# Side chain by side chain: a nanobody against an AsnC/Lrp domain

The target is the ligand-binding domain of an AsnC/Lrp-type transcription regulator. The site spans a helix, the strand beside it and the loop joining them.

Target sequence: MLAFVHIEVTQGNLDEVGDALASVPEIVEAFSTTGGGDLLARVVARDNAHLEDVVQKLISLPGVVRTRTEVALRERVPHRLLPLVEAVGRAARR

Starting nanobody: QVQLQESGGGLVQSGGSLRLSCAASRNISDFSLMGWYRQAPGNQRELVASISKSGKPEYVDSVKGRFTISRDIAENTVYLQMNSLNPEDTAVYYCKGILHRGSDYLAYWGKGTQVTVSS

Predicted starting complex, target first:
């Protein structure tokens, strides 16, 4: 199952928390973000119990003050690059 | 809001013992996890011990066999019994509680209590 975890950190701890995310194998990618959250992580887990274990690891990090988890339901558009490559190719032609 | 208040810190000689208490302003059985962290000067705050909602304790290797985390649900208090203390245990000790609300986890910290272990 796939989820998106928004992570809020204390001031001055963004880099350290961000680096610590690399040690969590269930995080397949993560980003610093603008807006209301500090980090956004894409998490892959076997089931709800496994996802909860991952979220517990994240909230246990010293610089983390809040997590918010959104579980992905139906995949609407799969991860892909070819349509973008084609669109850029068309725009570059005269 | 949630308030956590540590007590029981102080000065102790090497080999001595201290018991830290963390009193919570709400029912501690509501926390998905409670724990003790410590921070020595110039270092980052690090986990020492935690206790799950079901009461299962976990410890970092450096304190296993010396420290015991426990709780008293009736008194809304989590304890850290620290035995065989050495100067490397000198730090400010913080209580942390984690609440689960819907899709959110929220961390709450106490203000800390100083533990100083003299040689």
């Amino acid at each position: 199952m796939l989820a998106f975890v928004h992570i809020e950190v204390t001031q001055g701890n963004l880099d350290e928390v961000g680096d610590a995310l690399a040690s969590v194998p269930e995080i397949v990618e993560a980003f610093s973000t603008t807006g209301g959250g500090d980090l956004l992580a894409r998490v892959v887990a076997r089931d709800n119990a496994h996802l909860e274990d991952v979220v517990q690891k994240l909230i246990s990090l010293p610089g983390v003050v809040r997590t918010r988890t959104e579980v992905a339901l139906r995949e609407r558009v799969p991860h892909r690059l070819l349509p973008l490559v084609e669109a850029v190719g068309r725009a570059a032609r005269r | 809001q949630v308030q956590l208040q540590e007590s029981g810190g102080g000065l102790v000689q090497s080999g001595g013992s201290l018991r830290l208490s963390c009193a919570a302003s709400r029912n501690i059985s509501d926390f998905s996890l409670m724990g003790w962290y410590r921070q020595a000067p110039g270092n980052q705050r690090e986990l020492v011990a935690s206790i799950s909602k079901s009461g299962k304790p976990e410890y970092v290797d450096s304190v296993k066999g010396r420290f015991t985390i426990s709780r008293d649900i009736a008194e809304n208090t989590v304890y850290l019994q620290m035995n065989s203390l050495n100067p490397e245990d000198t730090a400010v000790y913080y209580c942390k509680g984690i609440l689960h609300r819907g899709s959110d986890y929220l961390a709450y910290w106490g203000k800390g209590t100083q533990v100083t272990v003299s040689s």

All structures and binding effects here come from computation, not experiment. Numbering runs sequentially along each chain, without an antibody scheme.

The nanobody's CDR3 loop pairs backbone to backbone with target strand residues Val65, Thr67 and Thr69, while its framework reaches target Glu16, Ser60 and Pro62. Each change is made to the working design, the best nanobody so far.

## L33W/Y105R

Leu33 in CDR1 has no steady target contact. Tyr105 in CDR3 hydrogen-bonds to target Glu52, rests against Val55, Gln56 and Ile59, and pairs with Thr67's backbone. Is the predicted effect of L33W/Y105R on affinity positive, negative or null?

Positive, and this becomes the working design. Trp33 grazes target Gln56, while Arg105 keeps the Val55, Ile59 and Thr67 contacts. A positive charge near Glu52 may help, but this design cannot separate the two changes.

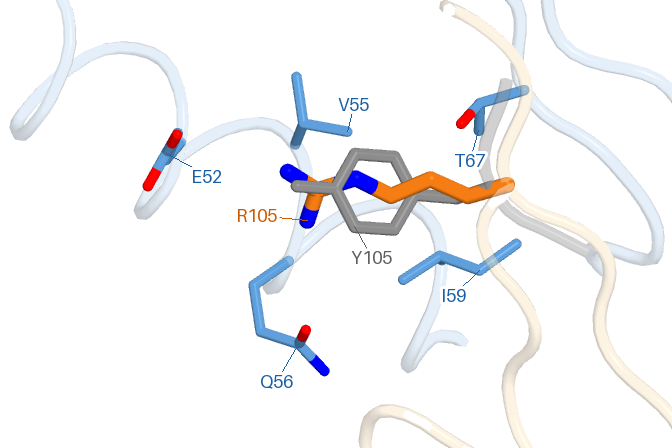
Y105R near target Glu52, Val55, Gln56, Ile59 and Thr67, with the old side chain gray, the new one orange and the target blue. In every panel, a dashed line is a polar contact in that particular model; the text goes by what most predictions agree on, which may be fewer bonds.

## H100K

His100 in CDR3 makes no lasting contact with the target. Does H100K compromise predicted binding relative to the working design?

No, it improves it, and the change stays. Lys100 just reaches target Glu52. Lysine is more reliably charged than histidine, so attraction to that carboxylate is a plausible reason.

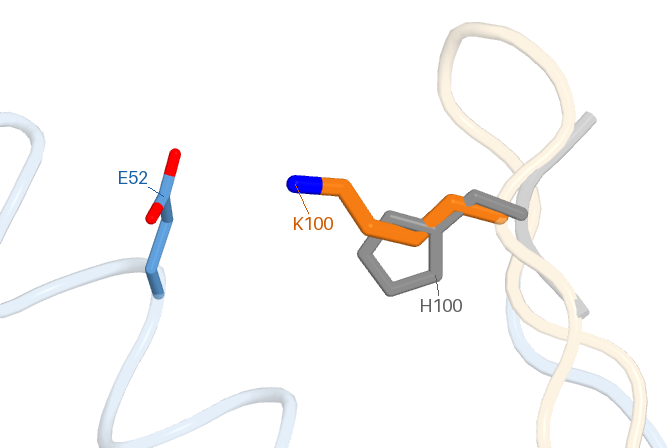
H100K beside target Glu52.

## S103Q

Ser103 in CDR3 pairs with target Thr69 through the backbone. Can we order S103Q without expecting to lose binding?

Yes, predicted binding holds about steady, and the working design keeps serine. Gln103 makes the same backbone bond, which probably explains the tolerance. Salt bridges appear from binder Asp104 to target Arg68 and from binder Arg105 to target Glu52, without a clear benefit.

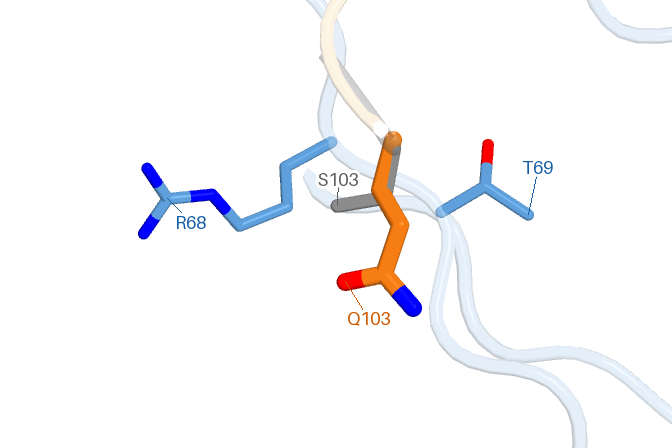
S103Q with target Arg68 and Thr69.

## I98E

Ile98 in CDR3 lies against target Ile59. Does I98E leave predicted binding unchanged?

No, it falls sharply. Glu98 still touches Ile59 and hydrogen-bonds to target Gln56, but binder Tyr37 and Lys96 lose their bonds to the target's Ser60 backbone, and Trp33 leaves Gln56. Putting a carboxylate against a hydrophobic residue likely costs more than a new hydrogen bond repays.

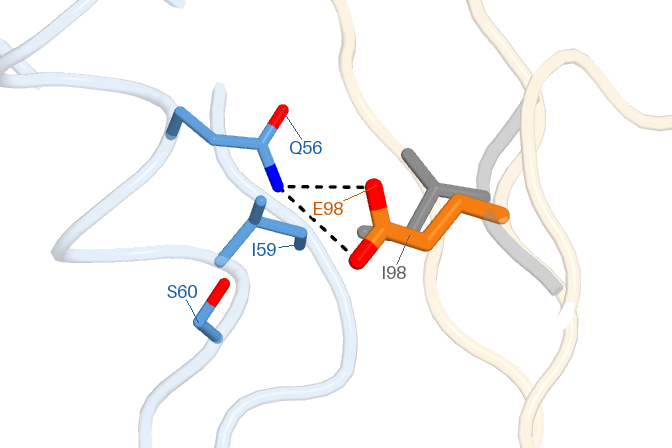
I98E with target Gln56, Ile59 and Ser60.

## R105G

Arg105 covers target Val55 and Ile59 and pairs with Thr67. Is R105G predicted to strengthen or weaken binding?

To weaken it greatly. Gly105 retains only the backbone bond. The likely costs are an uncovered hydrophobic patch, a lost charge and a floppier loop.

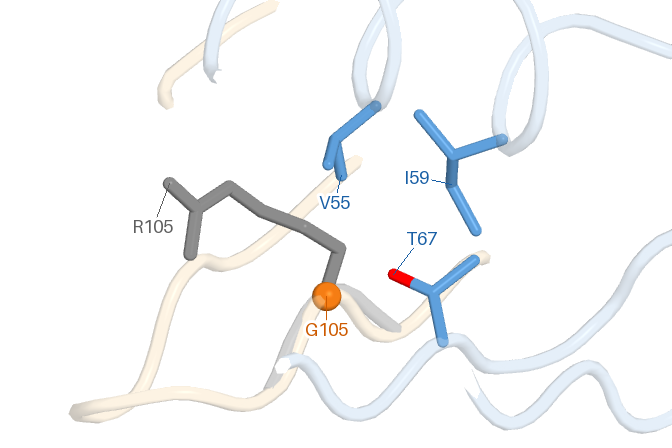
R105G with target Val55, Ile59 and Thr67.

## W33L/A107G

Trp33 leans on target Gln56. Ala107 in CDR3 nestles against target Ile59 and Val65 and pairs with Val65's backbone. Does W33L/A107G give the target a stronger predicted partner?

No, a much weaker one. Leu33 still reaches Gln56, but Gly107 keeps only the backbone bond, and binder Lys96 trades target Ser60 for Val64. Losing alanine's methyl may leave a gap, though the missing tryptophan could also be responsible.

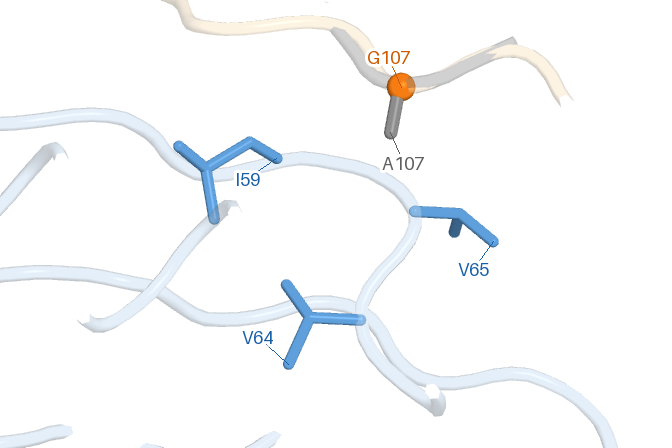
A107G with target Ile59, Val64 and Val65.

## S103Y/R105Q

Ser103 and Arg105 both pair with the target strand, and Arg105 also covers Val55 and Ile59. Is the modelled effect of S103Y/R105Q positive, negative or null?

Negative. Gln105 preserves those contacts, and Tyr103 keeps its backbone bond while adding contact with target Thr69 and Val71. The contacts alone don't explain the drop. Lost charge near target Glu52 is one candidate, but neither change is isolated.

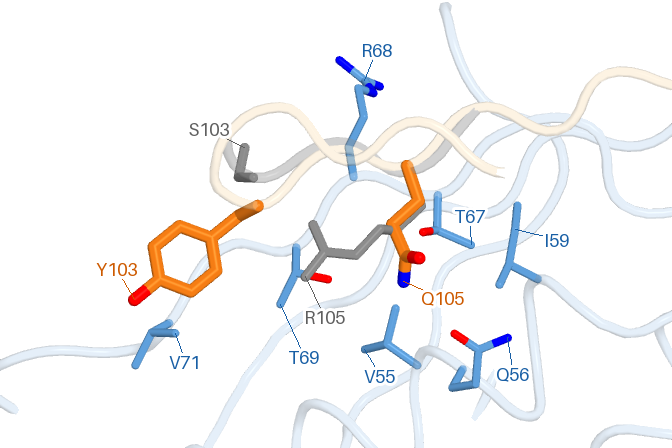
S103Y/R105Q with target Val55, Gln56, Ile59, Thr67, Arg68, Thr69 and Val71.

## R105I

Arg105 stretches across target Val55 and Ile59, its backbone bonded to Thr67. Does R105I compromise predicted binding?

Yes, severely. The complex can no longer be modelled with confidence, so there are no reliable contacts to read. A short, branched, uncharged side chain may fit poorly here, but that is conjecture.

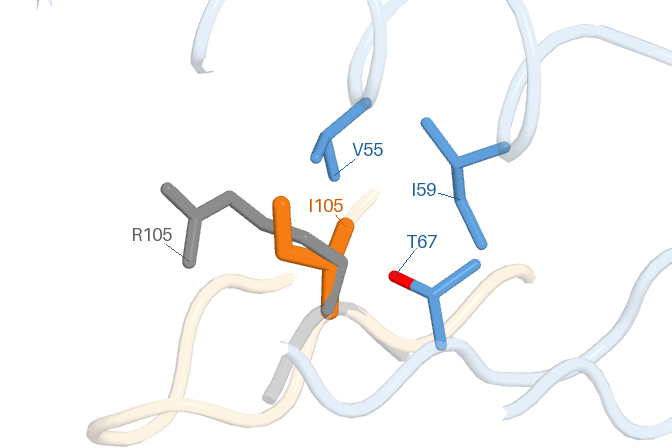
R105I with target Val55, Ile59 and Thr67.

## S52Y/D104E

Binder Ser52 in CDR2 has no regular target contact. Asp104 in CDR3 forms a salt bridge with target Arg66 and lies against Arg68. Can we order S52Y/D104E without expecting weaker binding?

Yes, binding is predicted to improve, and both changes carry forward. Binder Tyr52 brushes target Gln56, while Glu104 keeps both arginine contacts. Either the added ring or the acid's longer reach could account for the gain.

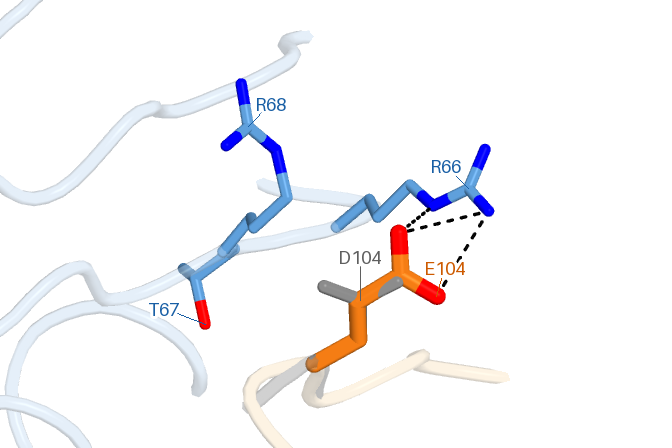
D104E with target Arg66, Thr67 and Arg68.

## L106T

Leu106 in CDR3 sits against target Arg66. Does L106T leave computed binding unchanged?

No, it goes up, and Thr106 joins the working design. It hydrogen-bonds to Arg66, and binder Glu104 shifts its packing from Arg68 to Arg66. A smaller, polar side chain probably suits this charged neighborhood better than leucine.

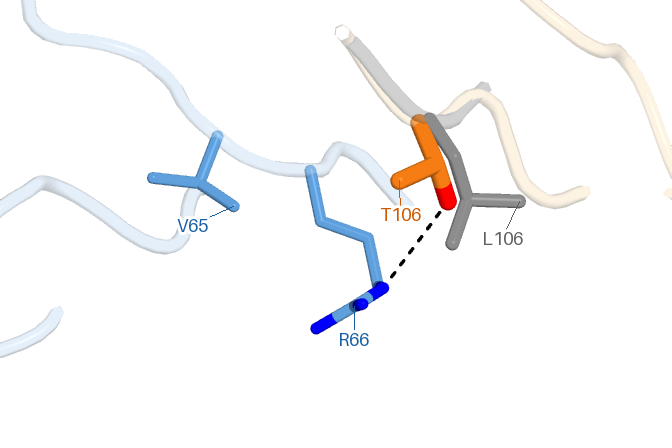
L106T with target Val65 and Arg66.

## R105Y

Arg105 still contacts target Val55, Ile59 and Thr67, and this change restores the starting residue. Is R105Y predicted to strengthen or weaken binding?

To weaken it. Tyr105 makes the same contacts, and binder Ser103 gains a bond to the target's Thr69 backbone. Covering the patch seems insufficient: arginine probably wins by combining a long, flexible stem with a positive charge near target Glu52.

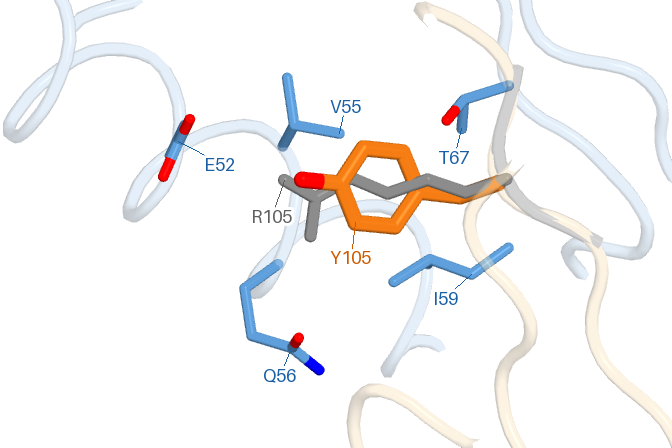
R105Y with target Glu52, Val55, Gln56, Ile59 and Thr67.

## K56G

Binder Lys56 in CDR2 has no persistent target contact. Does K56G make a stronger partner in the model?

No, an equivalent one, so lysine stays. Gly56 is also out of contact, which likely explains the indifference, although binder Tyr52 settles against target Gln56.

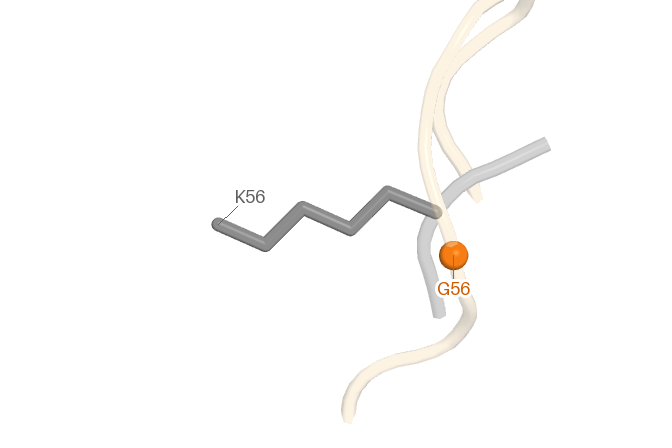
K56G, with no target residue close enough to draw.

## W33S/I98L

Trp33 rests on target Gln56, and Ile98 on target Ile59. Is the predicted effect of W33S/I98L positive, negative or null?

Strongly negative. Leu98 still meets Ile59, but Ser33 loses touch with the target. Binder Tyr37 and Lys96 give up their bonds to the target backbone at Ile59 and Ser60, though Lys96 finds another bond to Ser60. The missing ring, leucine's different shape or both may unsettle this region.

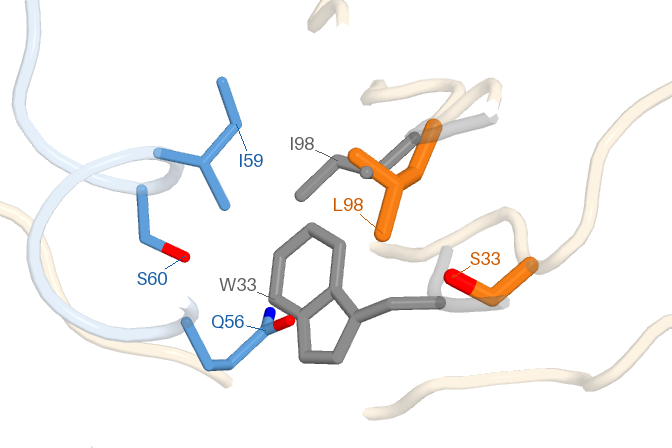
W33S/I98L with target Gln56, Ile59 and Ser60.

## I98V

Ile98 touches target Ile59, and valine is one carbon smaller. Does I98V compromise predicted binding?

No, it is an improvement, and it is kept. Val98 retains the Ile59 contact. Binder Glu104 moves from target Arg66 to Arg68, losing its salt bridge, and Lys96 loses its bond to target Ser60. These contacts don't explain the gain; perhaps the compact side chain simply fits more easily.

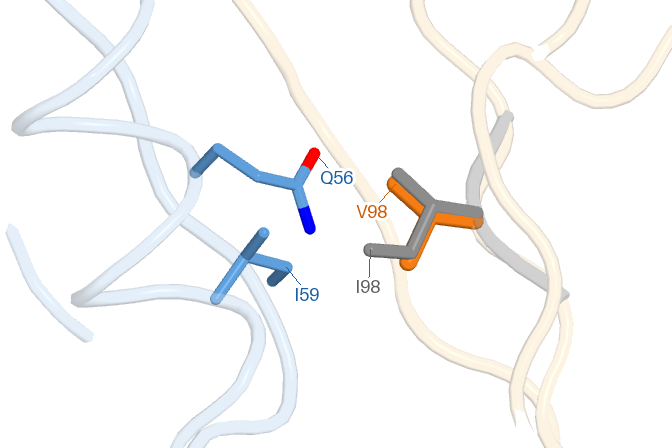
I98V with target Gln56 and Ile59.

## W33M

Trp33 lies against target Gln56. Can we order W33M without expecting to lose binding?

No, predicted binding drops. Met33 only skims target Gln56 and Ser60, and binder Tyr52 gains contact with Gln56. This lone change suggests that a broad, rigid ring serves better here than a flexible chain.

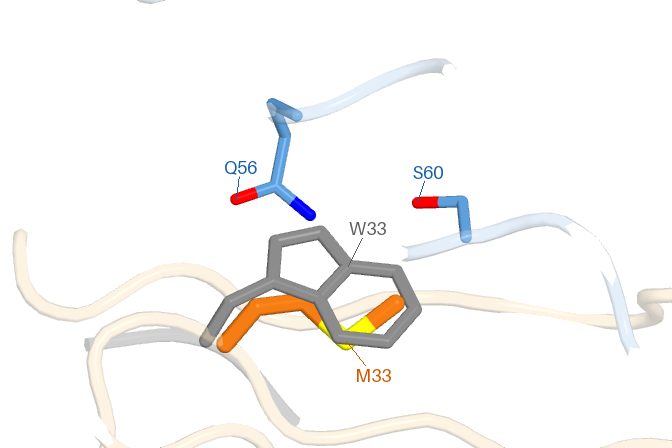
W33M with target Gln56 and Ser60.

## T106S

Thr106 hydrogen-bonds to target Arg66. Does T106S leave predicted binding unchanged?

Yes, about the same, and threonine stays. Ser106 only grazes target Val65 and Arg66, and binder Arg105 loses a salt bridge to target Glu52. Being small and polar may matter more at position 106 than the hydrogen bond itself.

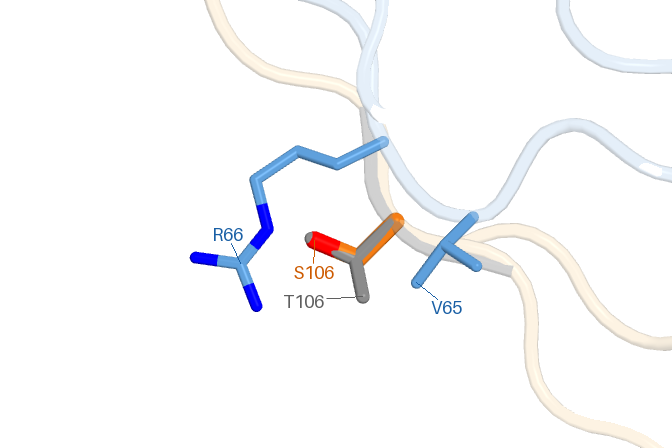
T106S with target Val65 and Arg66.

## The resulting nanobody

The best design carries L33W/S52Y/I98V/H100K/D104E/Y105R/L106T. It is predicted to bind far better than the start, with a confidently modelled interface in which Lys100 and Arg105 both form salt bridges to target Glu52.

Final sequence: QVQLQESGGGLVQSGGSLRLSCAASRNISDFSWMGWYRQAPGNQRELVASIYKSGKPEYVDSVKGRFTISRDIAENTVYLQMNSLNPEDTAVYYCKGVLKRGSERTAYWGKGTQVTVSS

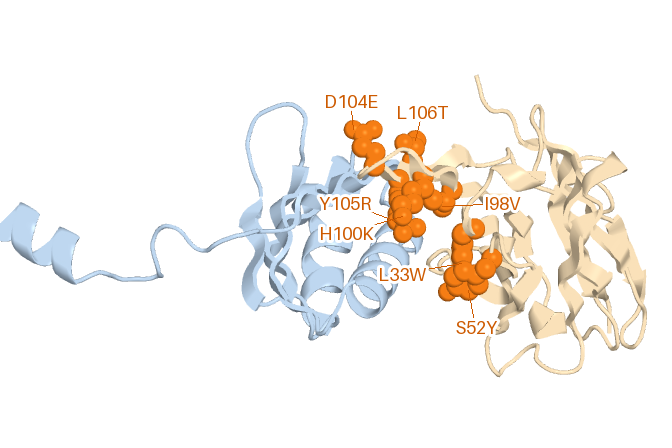
The final complex, with the target pale blue, the binder pale orange and side chains that differ from the start as orange spheres.

## What this target wants

The predictions favor a CDR3 that pairs with the target strand through positions 103, 105 and 107 while covering Val55 and Ile59 on the helix. Arginine does best at 105, and compact, hydrophobic valine at 98. Ala107 is worth keeping, though it is never tested alone. Binder Tyr37, Gln44, Arg45, Lys96 and Trp109, all untested, hold the target at Glu16, Ile59, Ser60 and Pro62.

Around that core, they favor lysine at 100 facing target Glu52, tryptophan at 33 against target Gln56, and a small polar residue at 106 beside target Arg66. Glu104, by the target's arginines, and binder Tyr52 help as a pair, with the credit unresolved. Binder positions 56 and 103 tolerate glycine and glutamine, respectively.

The predictions argue against an acid at 98, a smaller residue at 33 and an uncharged replacement for Arg105, above all glycine or isoleucine.